The target was a major paralogous domain-containing protein from Fibrobacter, possibly a single domain of it, and the binder was a nanobody.

Target sequence: MKMYQMLFGIAALGVSCFNAACSFDDSSSSAVKPDYTVYEGTLVDERDGQVYKTVTIVDKYDDSVTWMAENLNFEPKIGKSFCHECEKYGRLYTWAAAVDSAAEFSDEAKGFGFHNFMLSGYIELEGHVRGVCPEGWRLIDYNDFDWFRMLTKSGDPVNYAVKMMKSATDWNGIDEFGLNILPAGYHYEGTYYATPSAEPEHVVEWREGGEAAYFWTSNDHGNADGAFAEYFAPENYDPVFPDVQKSKVLTKFYGLSVRCIKR

Starting nanobody: QVQLQESGGGLEQPGGSLRLSCATSGVSVSSVNMGWYRQAPGKQRELVATFFINGYTDYADFVEGRFTISRDNAKNTVYLQMNGLRPEDTAVYYCHAEGADREARTAVEYWGQGTQVTVSS

Predicted starting complex, target first:
């Protein structure tokens, strides 16, 4: 249950030419300060040498955030991760791997895996963690994507920030921020009982690849074998409103994407 | 050994109400995520509502506030109260449970047999 008021996302009308001396250079007449500016960068993960694109978004109040512009593709030694077209989509991680419950990289989530949750009597993981992210970076929380909703303008369609976050070339977005959110789907491994009388079936599946995106967050569910994920729905999920994005509680054994934010 | 048994479906008029029940055995409804899905003829099965272990609920956008999922731990039963029924709500409604197999360290999913809901046009 994540509640953000859309009123905070109303961009100021920045049409005035008084912010600095107006230039007669008419290469778009940019004397008006934009609502935000996007800066491109790179990150080298020193653990395996992989290079990721990054984006830094600075709003008109000079608040900023730096995101990986690709899904994490690092293969940890201890945490479980899975590859389903991972050169394109990055790897998919169990929640225990995503938060680094094995403390391979930091102590911040030590012991908060599925087993510890079930035995420790409902102690939630609190705060931000590095998780499986590169050093100096952290796993997202369930509020981090909502920051972008504050960058939309009055009169923008409902969920327009979601369309702005999604890939333009590999999904149905416009990639305005350079985040390039991709529909990596999720990894399911488990036992499936199709009806009460059906024989159980053990399945290993890449589900919703090319259709939906799921990102693990550091937000624990407390009393459950689940944790919060950020969900970008398939294109045809809602017949009235495209580009649905919301938080979901999912079983910690699912393999989901990881995105990282600079600390 | 886990059994999900739906009941409460039937024929209703537009604007009417139905209450679906999912009587559950072999697992506590408080230990798994419980949900309702529906499948109309020729369509894929779609999520209607989820009742998470900690009491958080989620609904498909098409529900539009008309349905309410609830959990009764003492009866080990989950309900879907369906109000303001429309012809497009006509479908087989399935109870679903999702949890973890701690020993296997994997997910597990259970489905019921389904109950028919028909809303006259």
């Amino acid at each position: 249950m994540k509640m953000y008021q859309m009123l905070f996302g109303i961009a100021a009308l920045g049409v005035s030419c008084f912010n600095a001396a107006c230039s007669f250079d008419d290469s778009s007449s940019s004397a008006v300060k934009p609502d935000y500016t996007v800066y491109e960068g790179t990150l080298v993960d020193e653990r395996d040498g992989q290079v990721y694109k990054t984006v830094t978004i600075v709003d008109k109040y000079d608040d900023s955030v730096t995101w990986m512009a690709e899904n994490l593709n690092f293969e940890p030694k201890i945490g479980k991760s899975f590859c389903h077209e991972c050169e394109k989509y990055g790897r998919l991680y169990t929640w225990a791997a995503a938060v680094d419950s094995a403390a391979e990289f930091s102590d911040e989530a030590k012991g908060f895996g599925f087993h510890n949750f079930m035995l420790s009597g409902y102690i939630e993981l609190e705060g931000h963690v590095r998780g499986v992210c590169p050093e100096g970076w952290r796993l997202i929380d369930y509020n981090d994507f909502d920051w972008f909703r504050m960058l939309t303008k009055s009169g923008d369609p409902v969920n327009y920030a979601v369309k702005m976050m999604k890939s333009a070339t590999d999904w149905n977005g416009i990639d305005e921020f350079g985040l390039n959110i991709l529909p990596a789907g999720y990894h399911y491994e488990g036992t499936y009982y199709a009806t009460p009388s059906a024989e159980p079936e053990h399945v290993v599946e890449w589900r919703e690849g090319g259709e939906a995106a799921y990102f693990w967050t550091s937000n624990d569910h407390g009393n459950a074998d689940g944790a919060f994920a950020e969900y970008f729905a398939p294109e045809n999920y809602d017949p009235v409103f495209p580009d649905v994005q919301k938080s979901k509680v999912l079983t910690k054994f699912y393999g989901l994407s990881v995105r990282c934010i600079k600390r | 050994q886990v059994q999900l048994q739906e009941s409460g479906g039937g024929l209703e008029q537009p604007g009417g109400s139905l209450r679906l029940s999912c009587a559950t055995s072999g697992v506590s409804v408080s230990s798994v995520n419980m949900g309702w899905y529906r499948q109309a003829p020729g369509k894929q099965r779609e999520l209607v509502a989820t009742f998470f272990i900690n009491g958080y609920t989620d609904y498909a956008d098409f529900v539009e506030g008309r349905f309410t999922i609830s959990r009764d731990n003492a009866k080990n039963t989950v309900y879907l109260q369906m109000n303001g029924l429309r012809p497009e709500d006509t479908a087989v409604y399935y109870c679903h449970a999702e949890g973890a197999d701690r020993e296997a360290r994997t997910a597990v999913e259970y489905w019921g047999q389904g109950t028919q809901v028909t809303v006259s046009s």

Both chains are numbered sequentially, without an antibody numbering scheme. The site centred on target strand Y188–Y193, which paired backbone to backbone with binder CDR3, while CDR2 reached target A224 and K246. The structures and binding effects described here, however plausible, were computed and not measured.

Round 1 made the change F52M in CDR2, where the phenylalanine had no consistent target contact. With it applied, predicted binding was enhanced. The methionine lay against target K248, perhaps because a flexible chain could reach where the ring could not, and binder R102 gained a hydrogen bond to the backbone of target N223. This variant became the parent sequence.

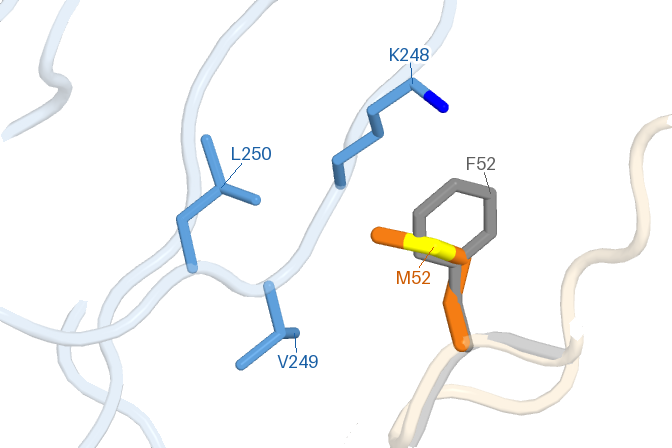
F52M near target K248, V249 and L250, with the old binder overlaid on the new pose (old side chain gray, new orange, target blue). Here and below, any dashes link polar atoms that lie close in one sampled model; the text goes by what most predictions agree on, which may be fewer bonds.

Round 2 combined S31D/M52G/Y56F. S31 in CDR1 had grazed target N223, M52 had met K248, and Y56 in CDR2 had brushed K246 and S247. The set improved predicted binding and was carried forward. F56 rested against target K246, while D31 and G52 made no lasting contact. The closer ring contact may have helped, but no change was isolated, and the methionine was evidently dispensable.

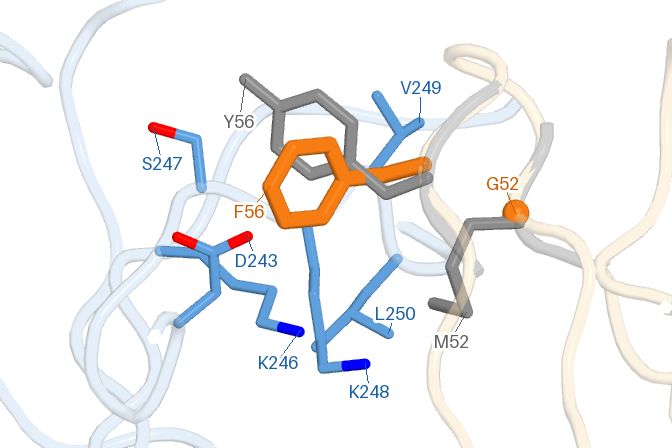
Y56F and M52G beside target K246, S247 and K248.

Round 3 tried N54D, at a CDR2 residue lying against target F228 and V249. The variant was predicted to bind about as well as the parent sequence, which was retained. The similarly sized aspartate lost F228 but hydrogen-bonded to the V249 backbone, apparently an even trade.

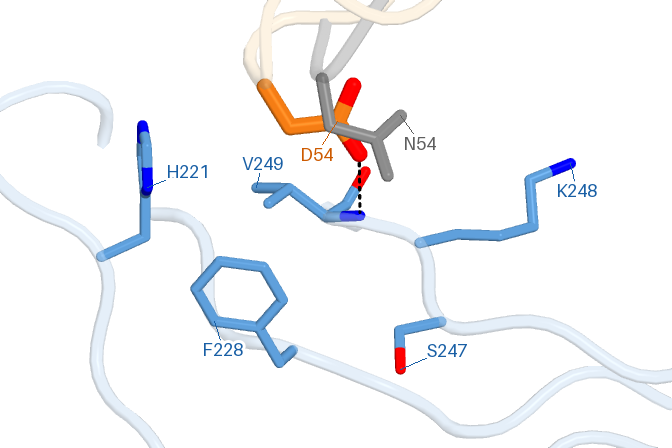
N54D near target F228 and V249.

Round 4 altered CDR3 with D101G/R102K/T106S. D101 had no regular partner, R102 formed a salt bridge with target D225, and T106 sat against G190. The prediction was a large loss in affinity. K102 lost the bridge despite keeping the charge, and S106 only skimmed the target. Arginine's reach may have mattered, although G101 could also have loosened the loop.

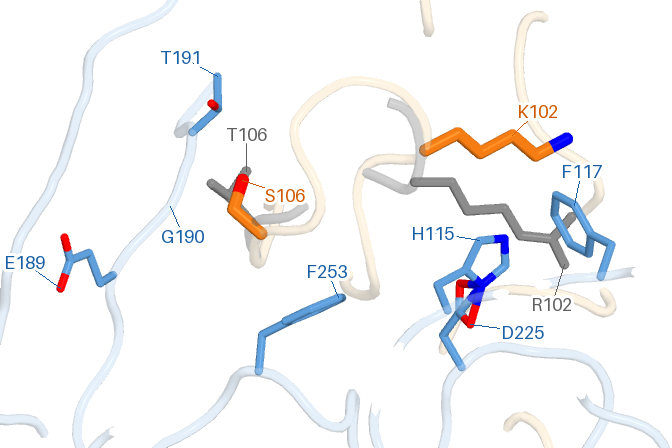
R102K and T106S with target G190, D225 and F253.

Round 5 introduced R102Y/E109L/Y110S in CDR3. R102 had bridged to target D225, E109 had paired with the strand and bridged to R207, and Y110 had leaned on Y193. With these changes, modelled binding was sharply reduced. No reliable bound structure emerged, but removing two salt bridges at once was a plausible cause.

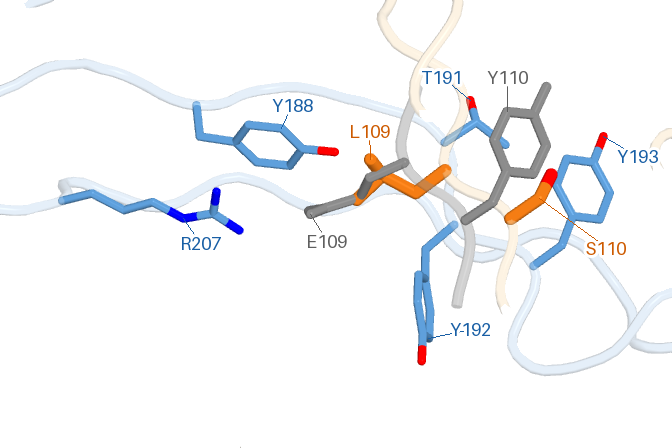
E109L and Y110S near target Y192, Y193 and R207.

Round 6 tested T50M/N54Y/R102Y. T50 in CDR2 had lightly touched target K248, N54 had met F228 and V249, and R102 had paired with D225. The combination greatly weakened predicted binding. The binder could not be placed with confidence, so added CDR2 bulk and the missing arginine were both suspects.

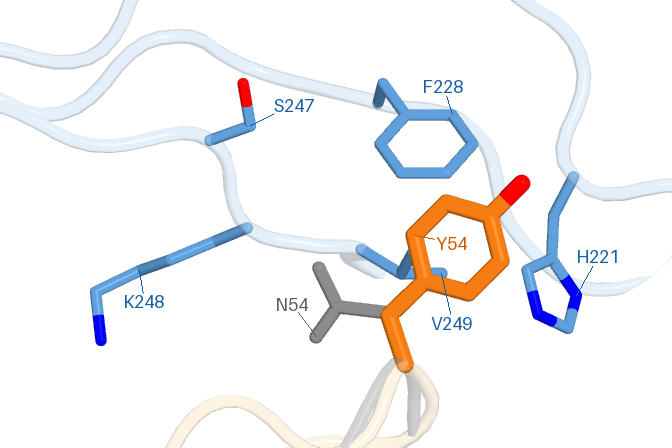
N54Y, overlaid on the earlier design's pose, near target F228 and V249.

Round 7 brought together N54D/F56R/V108A. N54 had contacted target F228 and V249, F56 had contacted K246, and V108 in CDR3 had covered T191 and Y193. The variant was computed to be a roughly equal binder and was not adopted. D54 kept V249, R56 hydrogen-bonded to the backbone of target S247, and A108 made only faint contact. Either these side chains mattered little, or gains offset losses.

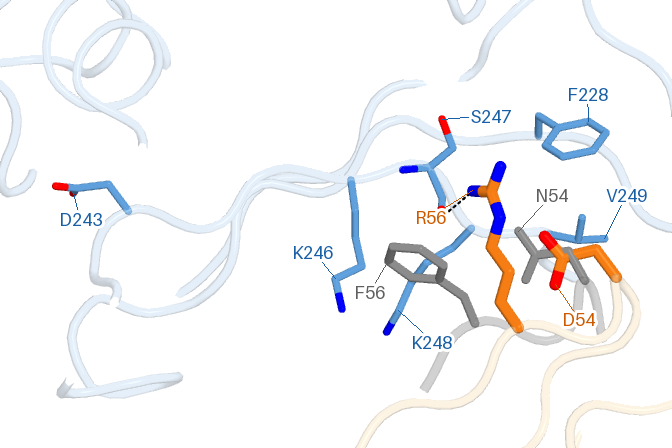
N54D and F56R with target K246, S247 and V249.

Round 8 examined N54Y alone, again replacing the asparagine beside target F228 and V249. The model pointed to a large loss in affinity. The tyrosine kept both neighbours and added target H221, so the contacts did not explain the result. Since aspartate was tolerated, the position probably suited a small side chain, and this change may have sufficed to spoil round 6.

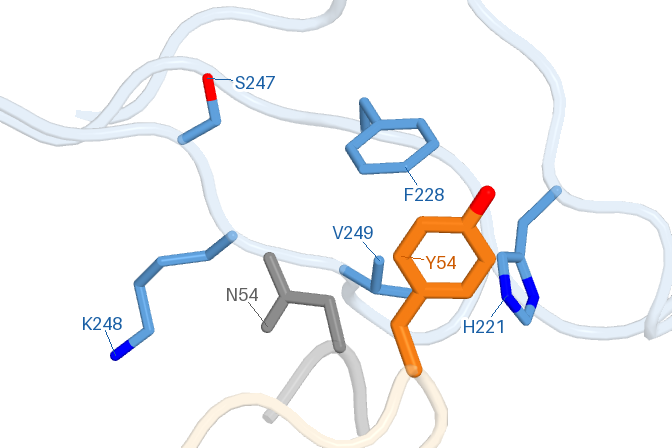
N54Y among target H221, F228 and V249.

Round 9 applied I53S/R105G/A107V. I53 in CDR2 had rested on target V249; in CDR3, R105 lay against F114 and F253, and A107 against Y188 and Y254. Expected binding was greatly reduced. S53 and G105 barely reached the target, whereas V107 kept its neighbours and added target T251. Stripping two long side chains from hydrophobic surfaces probably hurt, though crowding by valine remained possible.

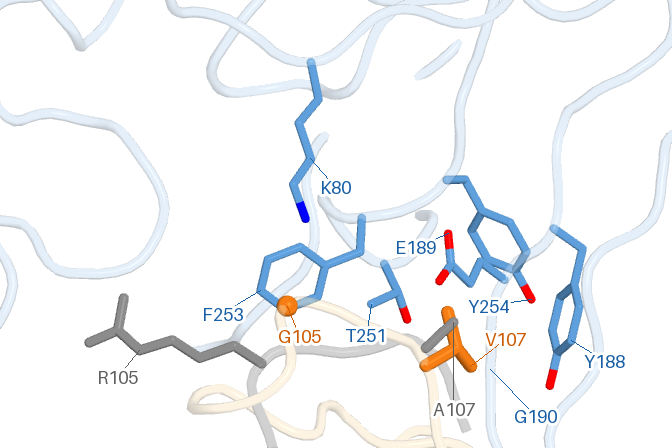
A107V and R105G near target Y188, F253 and Y254.

Round 10 made N33S/T57P/A107D. N33 in CDR1 had hydrogen-bonded to the backbone of target V249, T57 in CDR2 had grazed K246, and A107 had nestled against Y188 and Y254. The set severely weakened modelled binding. S33 and P57 lost contact, while D107 hydrogen-bonded to target Y188 and T251 but left Y254. Burying a charge among aromatic rings may have been costly, as may the lost N33 bond or the rigid proline.

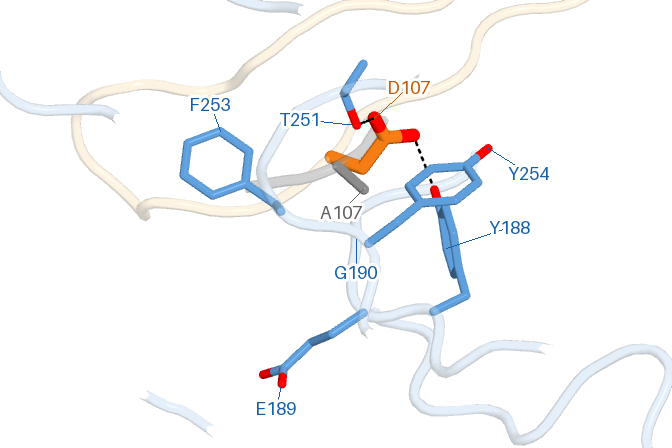
A107D among target Y188, T251 and Y254.

Round 11 tried D31S/F56R/R105Q. D31 had no stable partner, F56 lay on target K246, and R105 spanned F114 and F253. The variant was predicted to be a weaker binder. S31 and R56 made only glancing contacts, and Q105 kept target F253 but exchanged F114 for H115. Because F56R had been tolerated in round 7, suspicion fell on losing R105, whose flat, charged group suited aromatic rings.

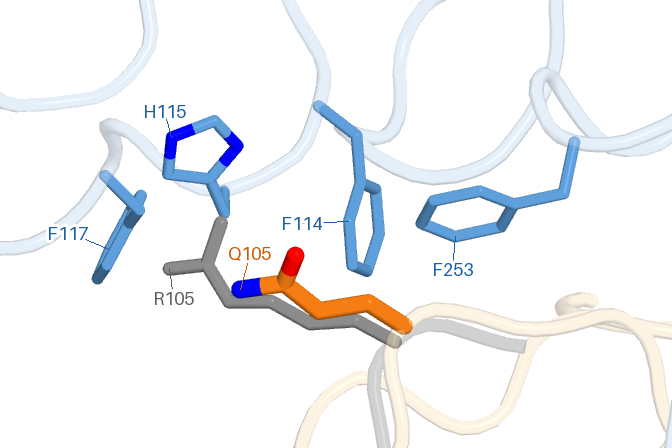
R105Q near target F114, H115 and F253.

Round 12 combined F56Y/D58S/G99R. F56 had touched target K246, D58 in CDR2 had formed salt bridges with K246 and K248, and G99 in CDR3 had brushed T251. The forecast was a steep loss in affinity, with no trustworthy pose. Tyrosine had occupied position 56 at the start, so the lost bridges or the bulk of R99 seemed likelier causes.

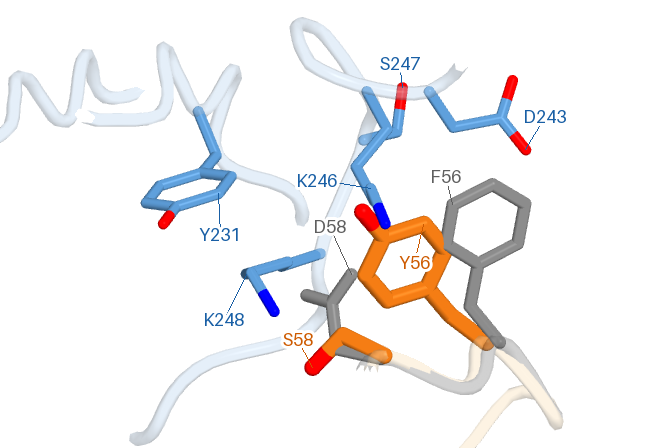
D58S and F56Y, overlaid on the earlier design's pose, near target K246 and K248.

Round 13 tested D31S/F56V/Y110G. D31 had no steady partner, while F56 rested on target K246 and Y110 on Y193. With these changes, predicted binding was enhanced, and the variant became the parent sequence. S31 grazed target A224 and D225, V56 lost contact, and G110 hardly touched Y193. Binder framework residues Q1 and V2 now met that tyrosine, suggesting that removing the Y110 ring made room for them, though no change was tested alone.

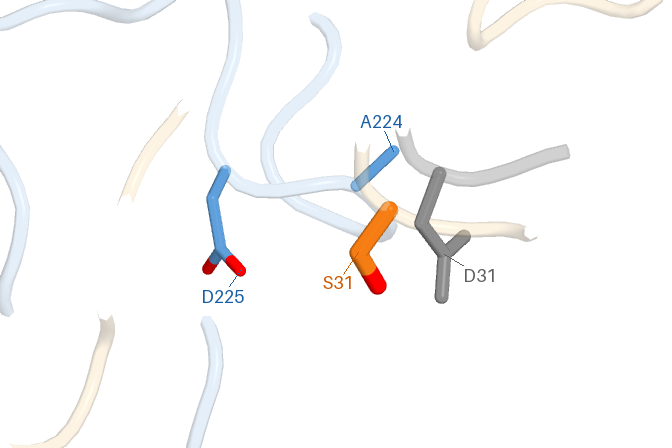
D31S beside target A224 and D225.

Round 14 made E98T in CDR3, where the glutamate only skimmed target L250 and Y254. The change had no real effect on predicted binding and was not kept. The threonine still brushed Y254, suggesting that this position contributed little by then.

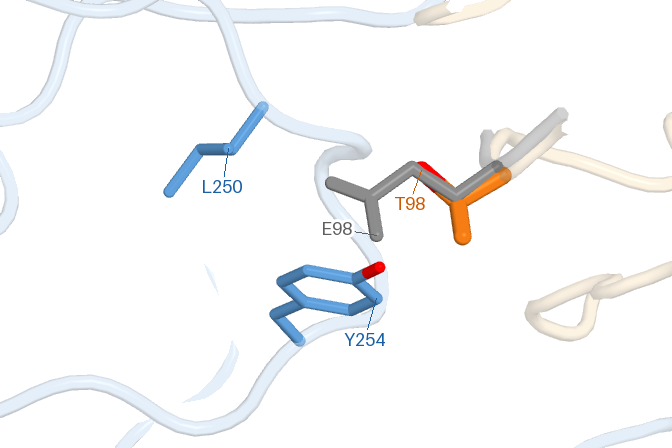
E98T near target L250 and Y254.

The best design came from round 13. It differed from the start by F52G/Y56V/Y110G and was predicted to bind far better, with a confidently modelled interface.

Final nanobody: QVQLQESGGGLEQPGGSLRLSCATSGVSVSSVNMGWYRQAPGKQRELVATFGINGVTDYADFVEGRFTISRDNAKNTVYLQMNGLRPEDTAVYYCHAEGADREARTAVEGWGQGTQVTVSS

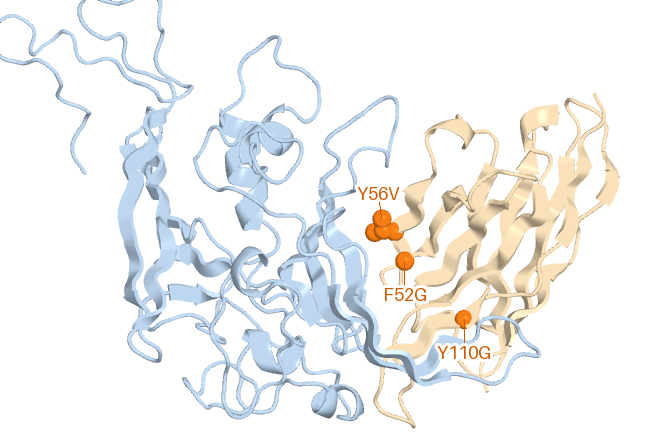
The final complex, with the target pale blue, the binder pale orange and side chains that differ from the start as orange spheres.

Overall, the predictions favored a binder that paired A107, E109 and W111 with the backbone of target T191 and Y193, with small, nonpolar A107 against target Y188 and Y254. They favored binder E109, R102 and D58 opposite target R207, D225 and K246, respectively, and R105 across target F114 and F253. Near target V249, they favored hydrogen-bonding N33, hydrophobic I53 and a small asparagine or aspartate at binder position 54. Binder positions 52, 56 and 110 needed no aromatic ring. Tyrosine at 54 was the clearest thing to avoid; breaking the salt bridges, replacing R105 or enlarging A107 was also disfavored, although that evidence came only from combined changes.